Researcher: The target is a DUF309 domain-containing protein from a Xanthomonadales bacterium, possibly just one domain of it: MDHEQLLKAFLGGQLEALDFGHREHVAVGWSLLESHSFDHAVHLFSIGARDLAERAGAGDKFHVTLTRALMHLIAADRLNAPANSCTEYLQSRPPVLKNALAALSPYYSHACLWSKESRSTWVPPDLGPLPARLFQQRMSKADIANHPD

The starting minibinder has 71 residues: MKKKKEFREWVRKNREKVKEVLIENGFSEKESEEMIEKVVKEEADENLFLILYLVLNLSLDDDPEFRKVRI

This is the structural model for those sequences.
Amino acid sequence: MDHEQLLKAFLGGQLEALDFGHREHVAVGWSLLESHSFDHAVHLFSIGARDLAERAGAGDKFHVTLTRALMHLIAADRLNAPANSCTEYLQSRPPVLKNALAALSPYYSHACLWSKESRSTWVPPDLGPLPARLFQQRMSKADIANHPD
Amino acid sequence: MKKKKEFREWVRKNREKVKEVLIENGFSEKESEEMIEKVVKEEADENLFLILYLVLNLSLDDDPEFRKVRI
């Protein structure tokens, strides 16, 4: 399934848990960030993921802090190593795809990430700030554009 | 419900693999054994079940046998 079709199926509530593993989560997250602001992308991802979990009868398996934290890492990847497509991004084997928990370990202790509070609400990282996506992008563009004086 | 039963059965049959994955993701051997035992015996609370499931789902995304029990 190409990633445009995957995103449409995700937003339309047409995916099954069997076809929606971690790779597909990362693909949808990247694709949402392509066409939405960060907060709106997280919102749409959260709605779709909760709906899929409820339809699968798996109970409440949505983790608020983990989801938003992984979206931060994907957003930082989009800034620091831009890709021309979701396929290209995934082929680069980004840390969030290769080992998501290792990728988060600089920012979240085990106790913080796996607390009941982190599951149900956004908890900021306890070991260090998540990558600053917007600042890095703005500074690079401004430096290039502001040469003539 | 049927999917949760199949997932628990898979965990029971694959205890050593599950333990290895948990240890690789920062749980001690004793914590890992306790988590597995509680889930297999249906004694885990909702949060413990979620932790085990998420760690496995994130780590075994490429495992075709795990895909069959994905929830």
């Amino acid at each position: 399934m190409d990633h445009e079709q995957l995103l449409k199926a995700f937003l339309g509530g047409q995916l099954e848990a069997l076809d929606f593993g971690h790779r597909e989560h990362v693909a949808v997250g990247w694709s949402l960030l392509e066409s939405h602001s960060f907060d709106h992308a997280v919102h749409l991802f959260s709605i779709g993921a909760r709906d899929l979990a409820e339809r699968a009868g798996a109970g409440d398996k949505f983790h608020v802090t983990l989801t938003r934290a992984l979206m931060h890492l994907i957003a930082a990847d989009r800034l620091n190593a831009p890709a021309n497509s979701c396929t290209e991004y995934l082929q680069s084997r980004p840390p969030v795809l290769k080992n998501a928990l290792a990728a988060l370990s600089p920012y979240y202790s085990h106790a913080c990430l796996w607390s009941k509070e982190s599951r149900s609400t956004w908890v900021p990282p306890d070991l260090g700030p998540l990558p600053a996506r917007l600042f890095q992008q703005r500074m690079s563009k401004a430096d290039i554009a502001n040469h003539p004086d | 419900m049927k999917k949760k039963k199949e997932f628990r059965e898979w965990v029971r049959k694959n205890r050593e693999k599950v333990k290895e994955v948990l240890i690789e993701n920062g749980f001690s051997e004793k914590e890992s054994e306790e988590m597995i035992e509680k889930v297999v015996k249906e004694e885990a609370d909702e949060n413990l079940f979620l932790i085990l499931y998420l760690v496995l789902n994130l780590s075994l995304d490429d495992d075709p046998e795990f895909r069959k029990v994905r929830i």

Where does it sit?

Modeller: Its third helix lies against target Lys61, His63, Leu101, Trp114 and Arg119, and its C-terminal end reaches the target stretch from Ala17 to Glu24. All structures and mutation effects here are computed, not measured. Each step is compared with the incumbent, the best design so far.

Researcher: Take Arg70Asp. This binder loop arginine rests against target Ala17, Leu18 and Gly21 and hydrogen-bonds to the Leu18 backbone.

Modeller: That is predicted to weaken binding greatly, and no reliable pose emerges. Aspartate probably cannot match arginine's reach, and it brings negative charge near target Asp19.

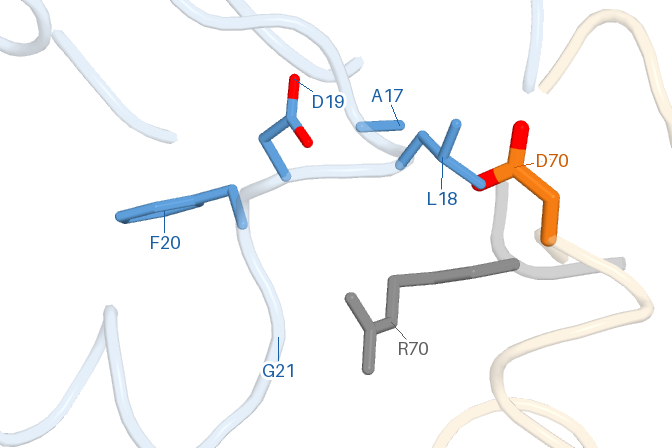
Arg70Asp overlaid on the earlier pose beside target Ala17 to Gly21, with the old side chain gray, the new one orange and target residues blue. Throughout, dashed lines are the polar contacts of just the one model drawn; a bond that most other predictions lack is treated as absent in the text.

Researcher: What about Val55Leu, in helix 3, where valine touches target Leu101 and Trp114?

Modeller: It ranks far worse, and the binder's placement is uncertain. Leucine is also hydrophobic, so its extra length or different branching may be the problem. The starting design stays.

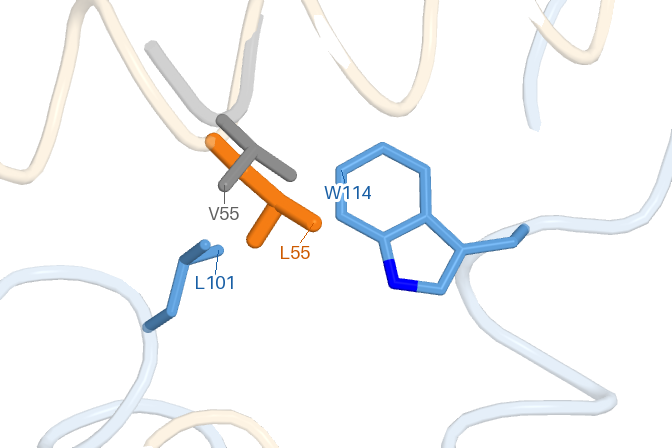
Val55Leu with target Leu101 and Trp114.

Researcher: And Ile51Thr? That isoleucine, a helical turn earlier, lies against target Trp114.

Modeller: This is expected to be a stronger binder and becomes the incumbent. Threonine keeps the Trp114 contact, while target Arg119 loses its salt bridge to binder Glu46 and gains a hydrogen bond to binder Asn47. A smaller, more polar side chain may suit this spot between an aromatic ring and an arginine.

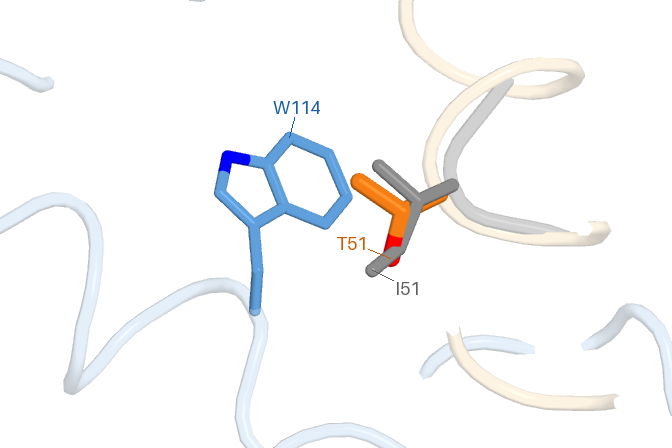
Ile51Thr with target Trp114.

Researcher: Consider Leu50Trp with Tyr53Glu, both in helix 3. The leucine contacts target Asp60, Lys61 and Arg119; the tyrosine only grazes Lys61.

Modeller: The pair ranks better, and both carry forward. Tryptophan covers target Ala58, Asp60 and Lys61, and glutamate forms a salt bridge with Lys61. Binder Asp45 also pairs with target Lys116. The broad ring or the charge pairing could be responsible; this step cannot separate them.

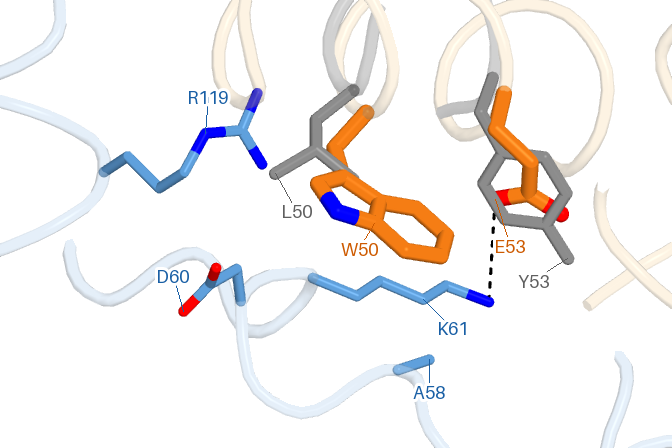
Leu50Trp and Tyr53Glu with target Ala58, Asp60, Lys61 and Arg119.

Researcher: How do the loop mutations Phe27Asn and Arg70Pro fare? The phenylalanine sits against target His110 and Trp114, and the arginine touches Leu18 and bonds to its backbone.

Modeller: They are predicted to weaken binding and are dropped. Asparagine hydrogen-bonds to His110 but gives up the aromatic packing. Proline, which has no hydrogen-bond donor, just brushes Leu18. Either loss could matter, though the result fits the earlier cost of replacing Arg70.

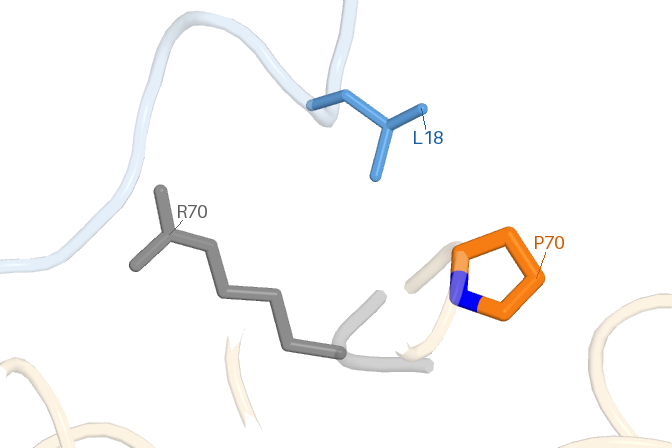
Arg70Pro near target Leu18, with the old binder overlaid on the new pose.

Researcher: What of Glu31Thr in helix 2, where glutamate hardly reaches target His110?

Modeller: It ranks about the same, so the incumbent stays. Threonine makes no lasting contact, and there was probably little to lose.

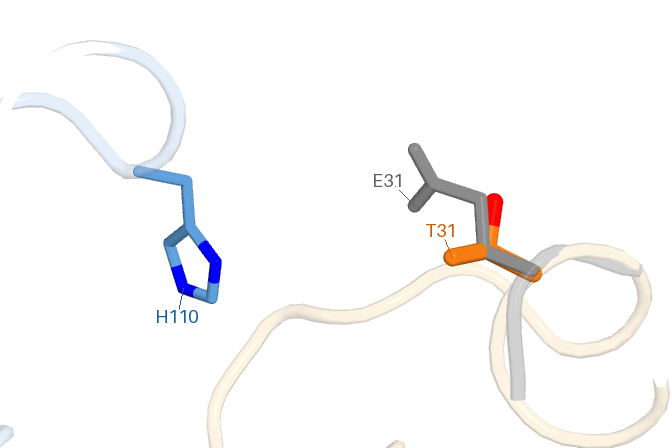
Glu31Thr with target His110.

Researcher: Take Asp45Lys with Glu46Arg, where a loop enters helix 3. The aspartate pairs with target Lys116, and the glutamate sits near the like charge of target Asp60.

Modeller: Predicted binding is essentially unchanged, and neither is kept. Lys45 loses its partner, while Arg46 forms a salt bridge with Asp60. The loss and gain may cancel, or both may count for little.

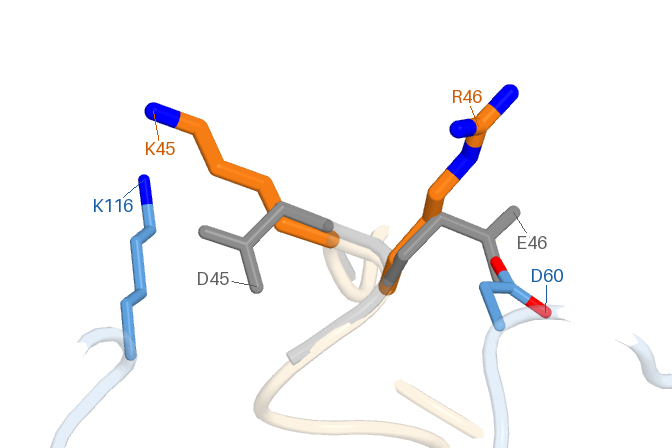
Glu46Arg and Asp45Lys with target Asp60 and Lys116.

Researcher: And Asp62Glu? This loop aspartate has only slight contact with target Arg93.

Modeller: It ranks level with the incumbent and is left out. The longer side chain makes a salt bridge with Arg93, but water may compete for such a peripheral pair.

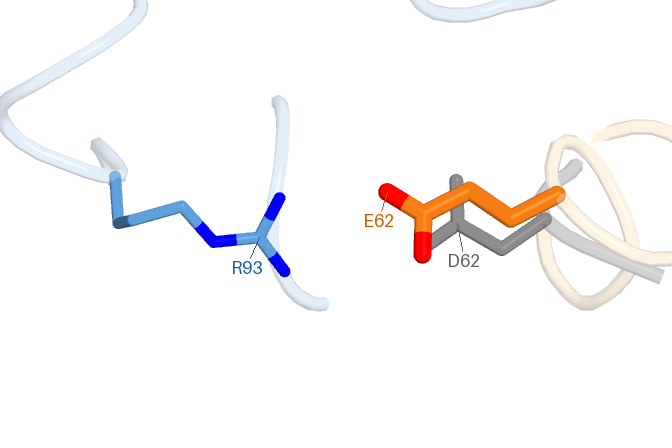
Asp62Glu with target Arg93.

Researcher: What about Phe27Trp with Lys68Ser? The phenylalanine contacts target His110 and Trp114; the lysine, in helix 4, skims Leu18.

Modeller: The ranking hardly moves, so neither is adopted. Tryptophan keeps both contacts and adds a hydrogen bond to His110, while serine remains marginal. Either aromatic ring appears acceptable at 27.

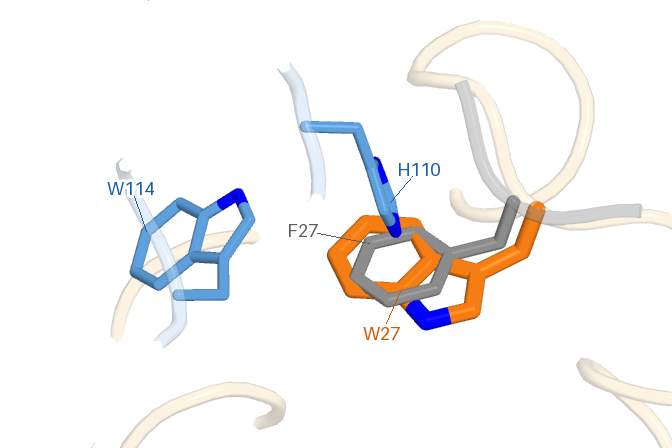
Phe27Trp with target His110 and Trp114.

Researcher: Consider Phe27Gln with Asn47Trp. Phe27 has those same partners. Asn47, in helix 3, touches target Lys116 and hydrogen-bonds to Arg119 and the Trp114 backbone.

Modeller: This is expected to be a weaker binder and is set aside. Glutamine touches and bonds to His110 but loses Trp114. The new tryptophan lies along target Trp114, Ser115 and Lys116, keeping the backbone bond but losing Arg119. Both pairs that remove the ring at 27 rank worse, which is suggestive, though neither isolates it.

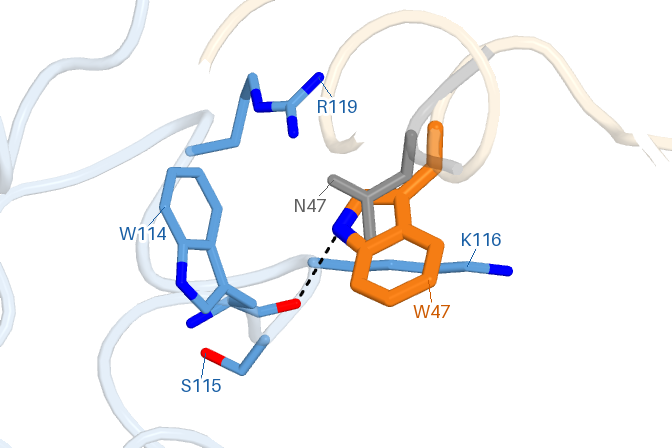
Asn47Trp with target Trp114, Ser115, Lys116 and Arg119.

Researcher: And Glu6Ile, in helix 1, where glutamate has no consistent target contact?

Modeller: No real change in binding is predicted, and it is not kept. Isoleucine is likewise away from the interface.

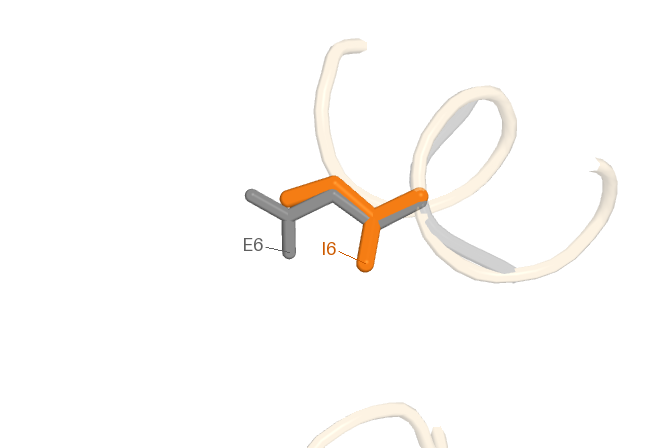
Glu6Ile, with no target residue near enough to draw.

Researcher: Take the loop mutations Asp45Glu and Asp61His. Asp45 pairs with target Lys116. Binder Asp61 touches target His22, bonds to the His22 and Arg23 backbone, and lies near the like charge of Glu24.

Modeller: They rank about the same, leaving the incumbent in place. Glutamate preserves the salt bridge. Histidine still touches His22 but bonds to the target Leu97 backbone instead. Relief from repulsion may offset the lost bonds.

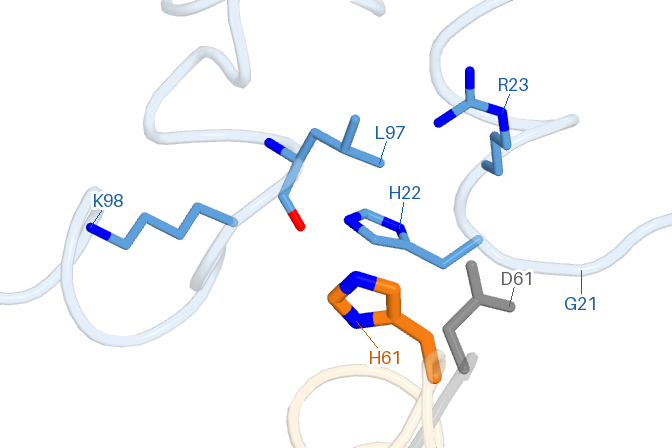
Asp61His with target Gly21, His22, Arg23, Leu97 and Lys98.

Researcher: How about Asn47Asp with Glu53Tyr? The asparagine touches target Lys116 and bonds to Arg119 and the Trp114 backbone; the glutamate pairs with Lys61.

Modeller: Predicted binding holds steady, and the pair is not retained. Aspartate trades those hydrogen bonds for salt bridges with Lys116 and Arg119, while tyrosine leans on Lys61. These may be roughly equivalent ways to engage the basic residues.

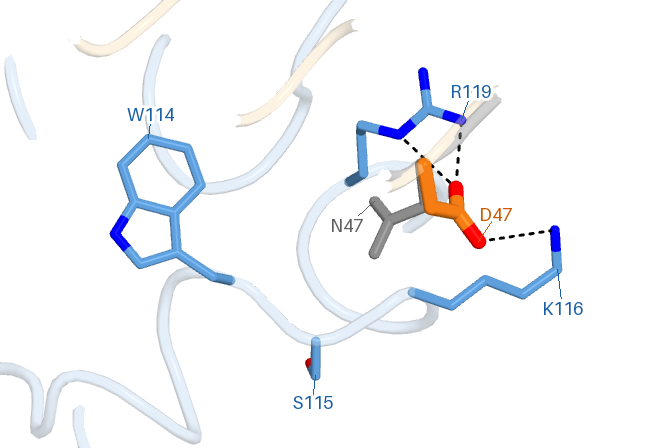
Asn47Asp with target Trp114, Ser115, Lys116 and Arg119.

Researcher: What of Asp45His with Thr51Tyr? Asp45 pairs with target Lys116. In the incumbent, Thr51 touches Trp114 and hydrogen-bonds to Arg119.

Modeller: That ranks far worse and is discarded. Histidine has no stable contact. Tyrosine reaches target His110, Leu113 and Trp114, bonding to His110 rather than Arg119, and binder Leu54 loses target His63. Since an earlier pair lost the Asp45 salt bridge without penalty, I suspect tyrosine's bulk shifts the helix.

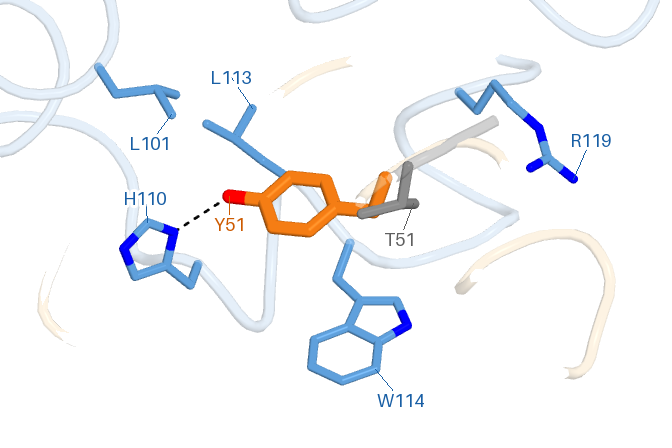
Thr51Tyr with target Leu101, His110, Leu113, Trp114 and Arg119.

Researcher: And Leu58Tyr? This helix 3 leucine rests against target His22 and Leu101.

Modeller: It is predicted to weaken binding, so leucine stays. Tyrosine keeps those contacts and adds target Leu66, Leu70 and Ala100. The contacts alone don't explain the decline; crowding, or burying a hydroxyl among nonpolar groups, might.

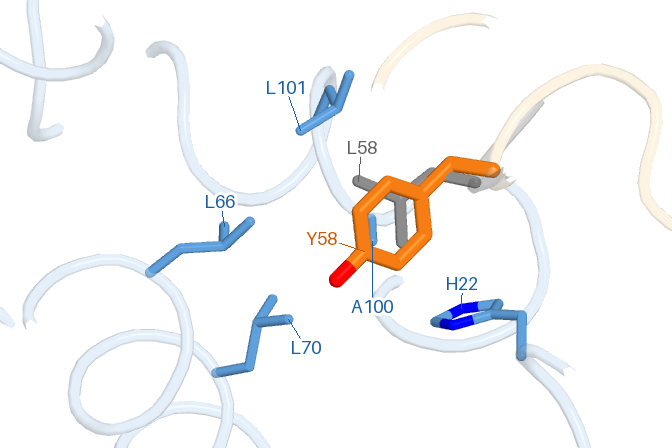
Leu58Tyr with target His22, Leu66, Leu70, Ala100 and Leu101.

Researcher: What about Lys5Glu, in helix 1, where lysine has no persistent target contact?

Modeller: The ranking is much the same, and the incumbent stands. Glutamate finds no partner either, which probably explains the indifference to charge.

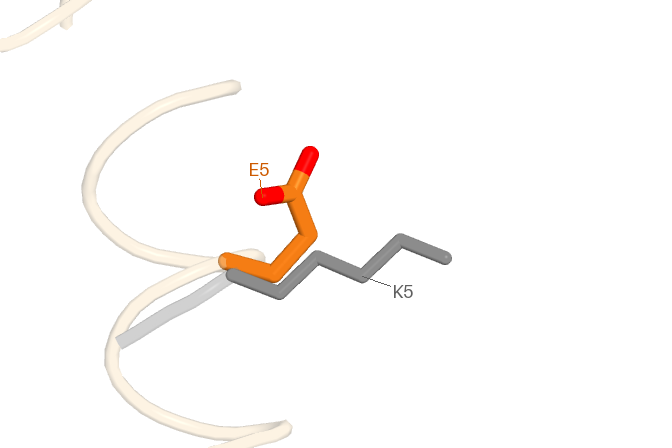
Lys5Glu, with no target residue within drawing range.

Researcher: Consider Glu53Tyr with Leu54Gln, in helix 3. The glutamate pairs with target Lys61, and the leucine contacts His63 and Trp114.

Modeller: This is expected to be a stronger binder and becomes the incumbent. Tyrosine lies against Lys61. Glutamine keeps the Trp114 contact and hydrogen-bonds to Arg119 and the Lys61 backbone, plausibly satisfying polar groups that leucine cannot. Glu53Tyr brought no gain alongside Asn47Asp, which points toward glutamine, but Leu54Gln never appears alone.

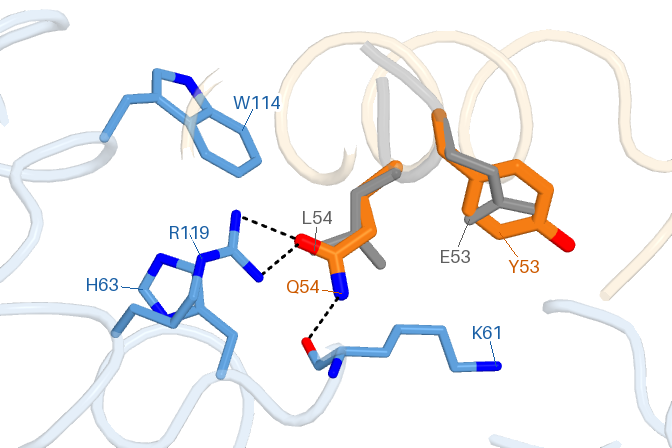
Leu54Gln and Glu53Tyr with target Lys61, His63, Trp114 and Arg119.

Researcher: Take Arg67Pro with Ile71Ala. The arginine, in helix 4, pairs with target Asp19 and bonds to the Leu18 backbone. The terminal isoleucine bonds to target Lys61 through its own backbone.

Modeller: They rank worse and are dropped. Alanine keeps its backbone bond and adds another to target Phe20, but proline loses hold of the target, and binder Asp61 loses target His22. Removing the arginine, or distorting the helix with proline, is a likely cause, though alanine could contribute.

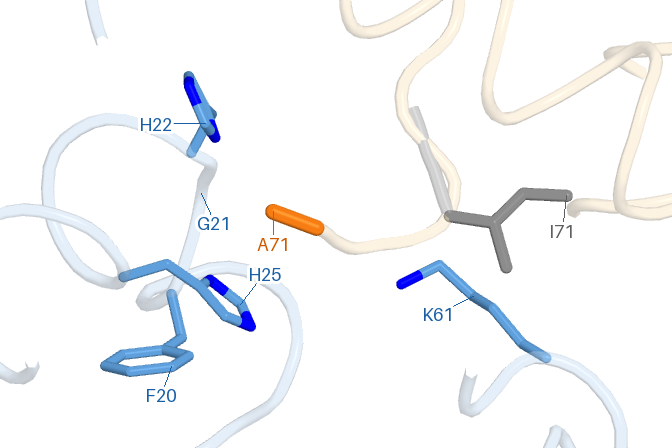
Ile71Ala with target Phe20, Gly21, His22, His25 and Lys61, with the old binder overlaid on the new pose.

Researcher: Which design is best overall?

Modeller: The one carrying Leu50Trp, Ile51Thr and Leu54Gln, with position 53 back at its original tyrosine. It ranks far better than the start, and its predicted interface is confident: MKKKKEFREWVRKNREKVKEVLIENGFSEKESEEMIEKVVKEEADENLFWTLYQVLNLSLDDDPEFRKVRI

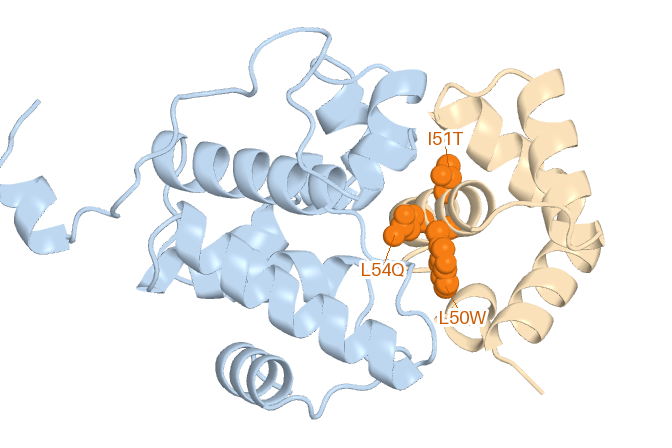
The final complex, with the target pale blue, the binder pale orange and side chains that differ from the start as orange spheres.

Researcher: So what does this target want?

Modeller: The predictions favor a closely fitted helix 3 with a polar side and a hydrophobic side. On the polar side, small Thr51 and the amides of Asn47 and Gln54 engage target Trp114 and Arg119, while the rings of Trp50 and Tyr53 cover target Lys61. On the hydrophobic side, Val55 and Leu58 meet target Leu101.

Beyond that helix, they favor an aromatic residue at binder 27 against target His110, and arginines at 67 and 70 holding the target loop around Leu18 and Asp19. The evidence for 27, 47, 50, 53, 54 and 67 comes only from paired mutations.

They disfavor extra bulk at binder 51, 55 and 58, even when it adds contacts, and the loss of either of those arginines. Added peripheral salt bridges and mutations away from the interface bring little predicted gain.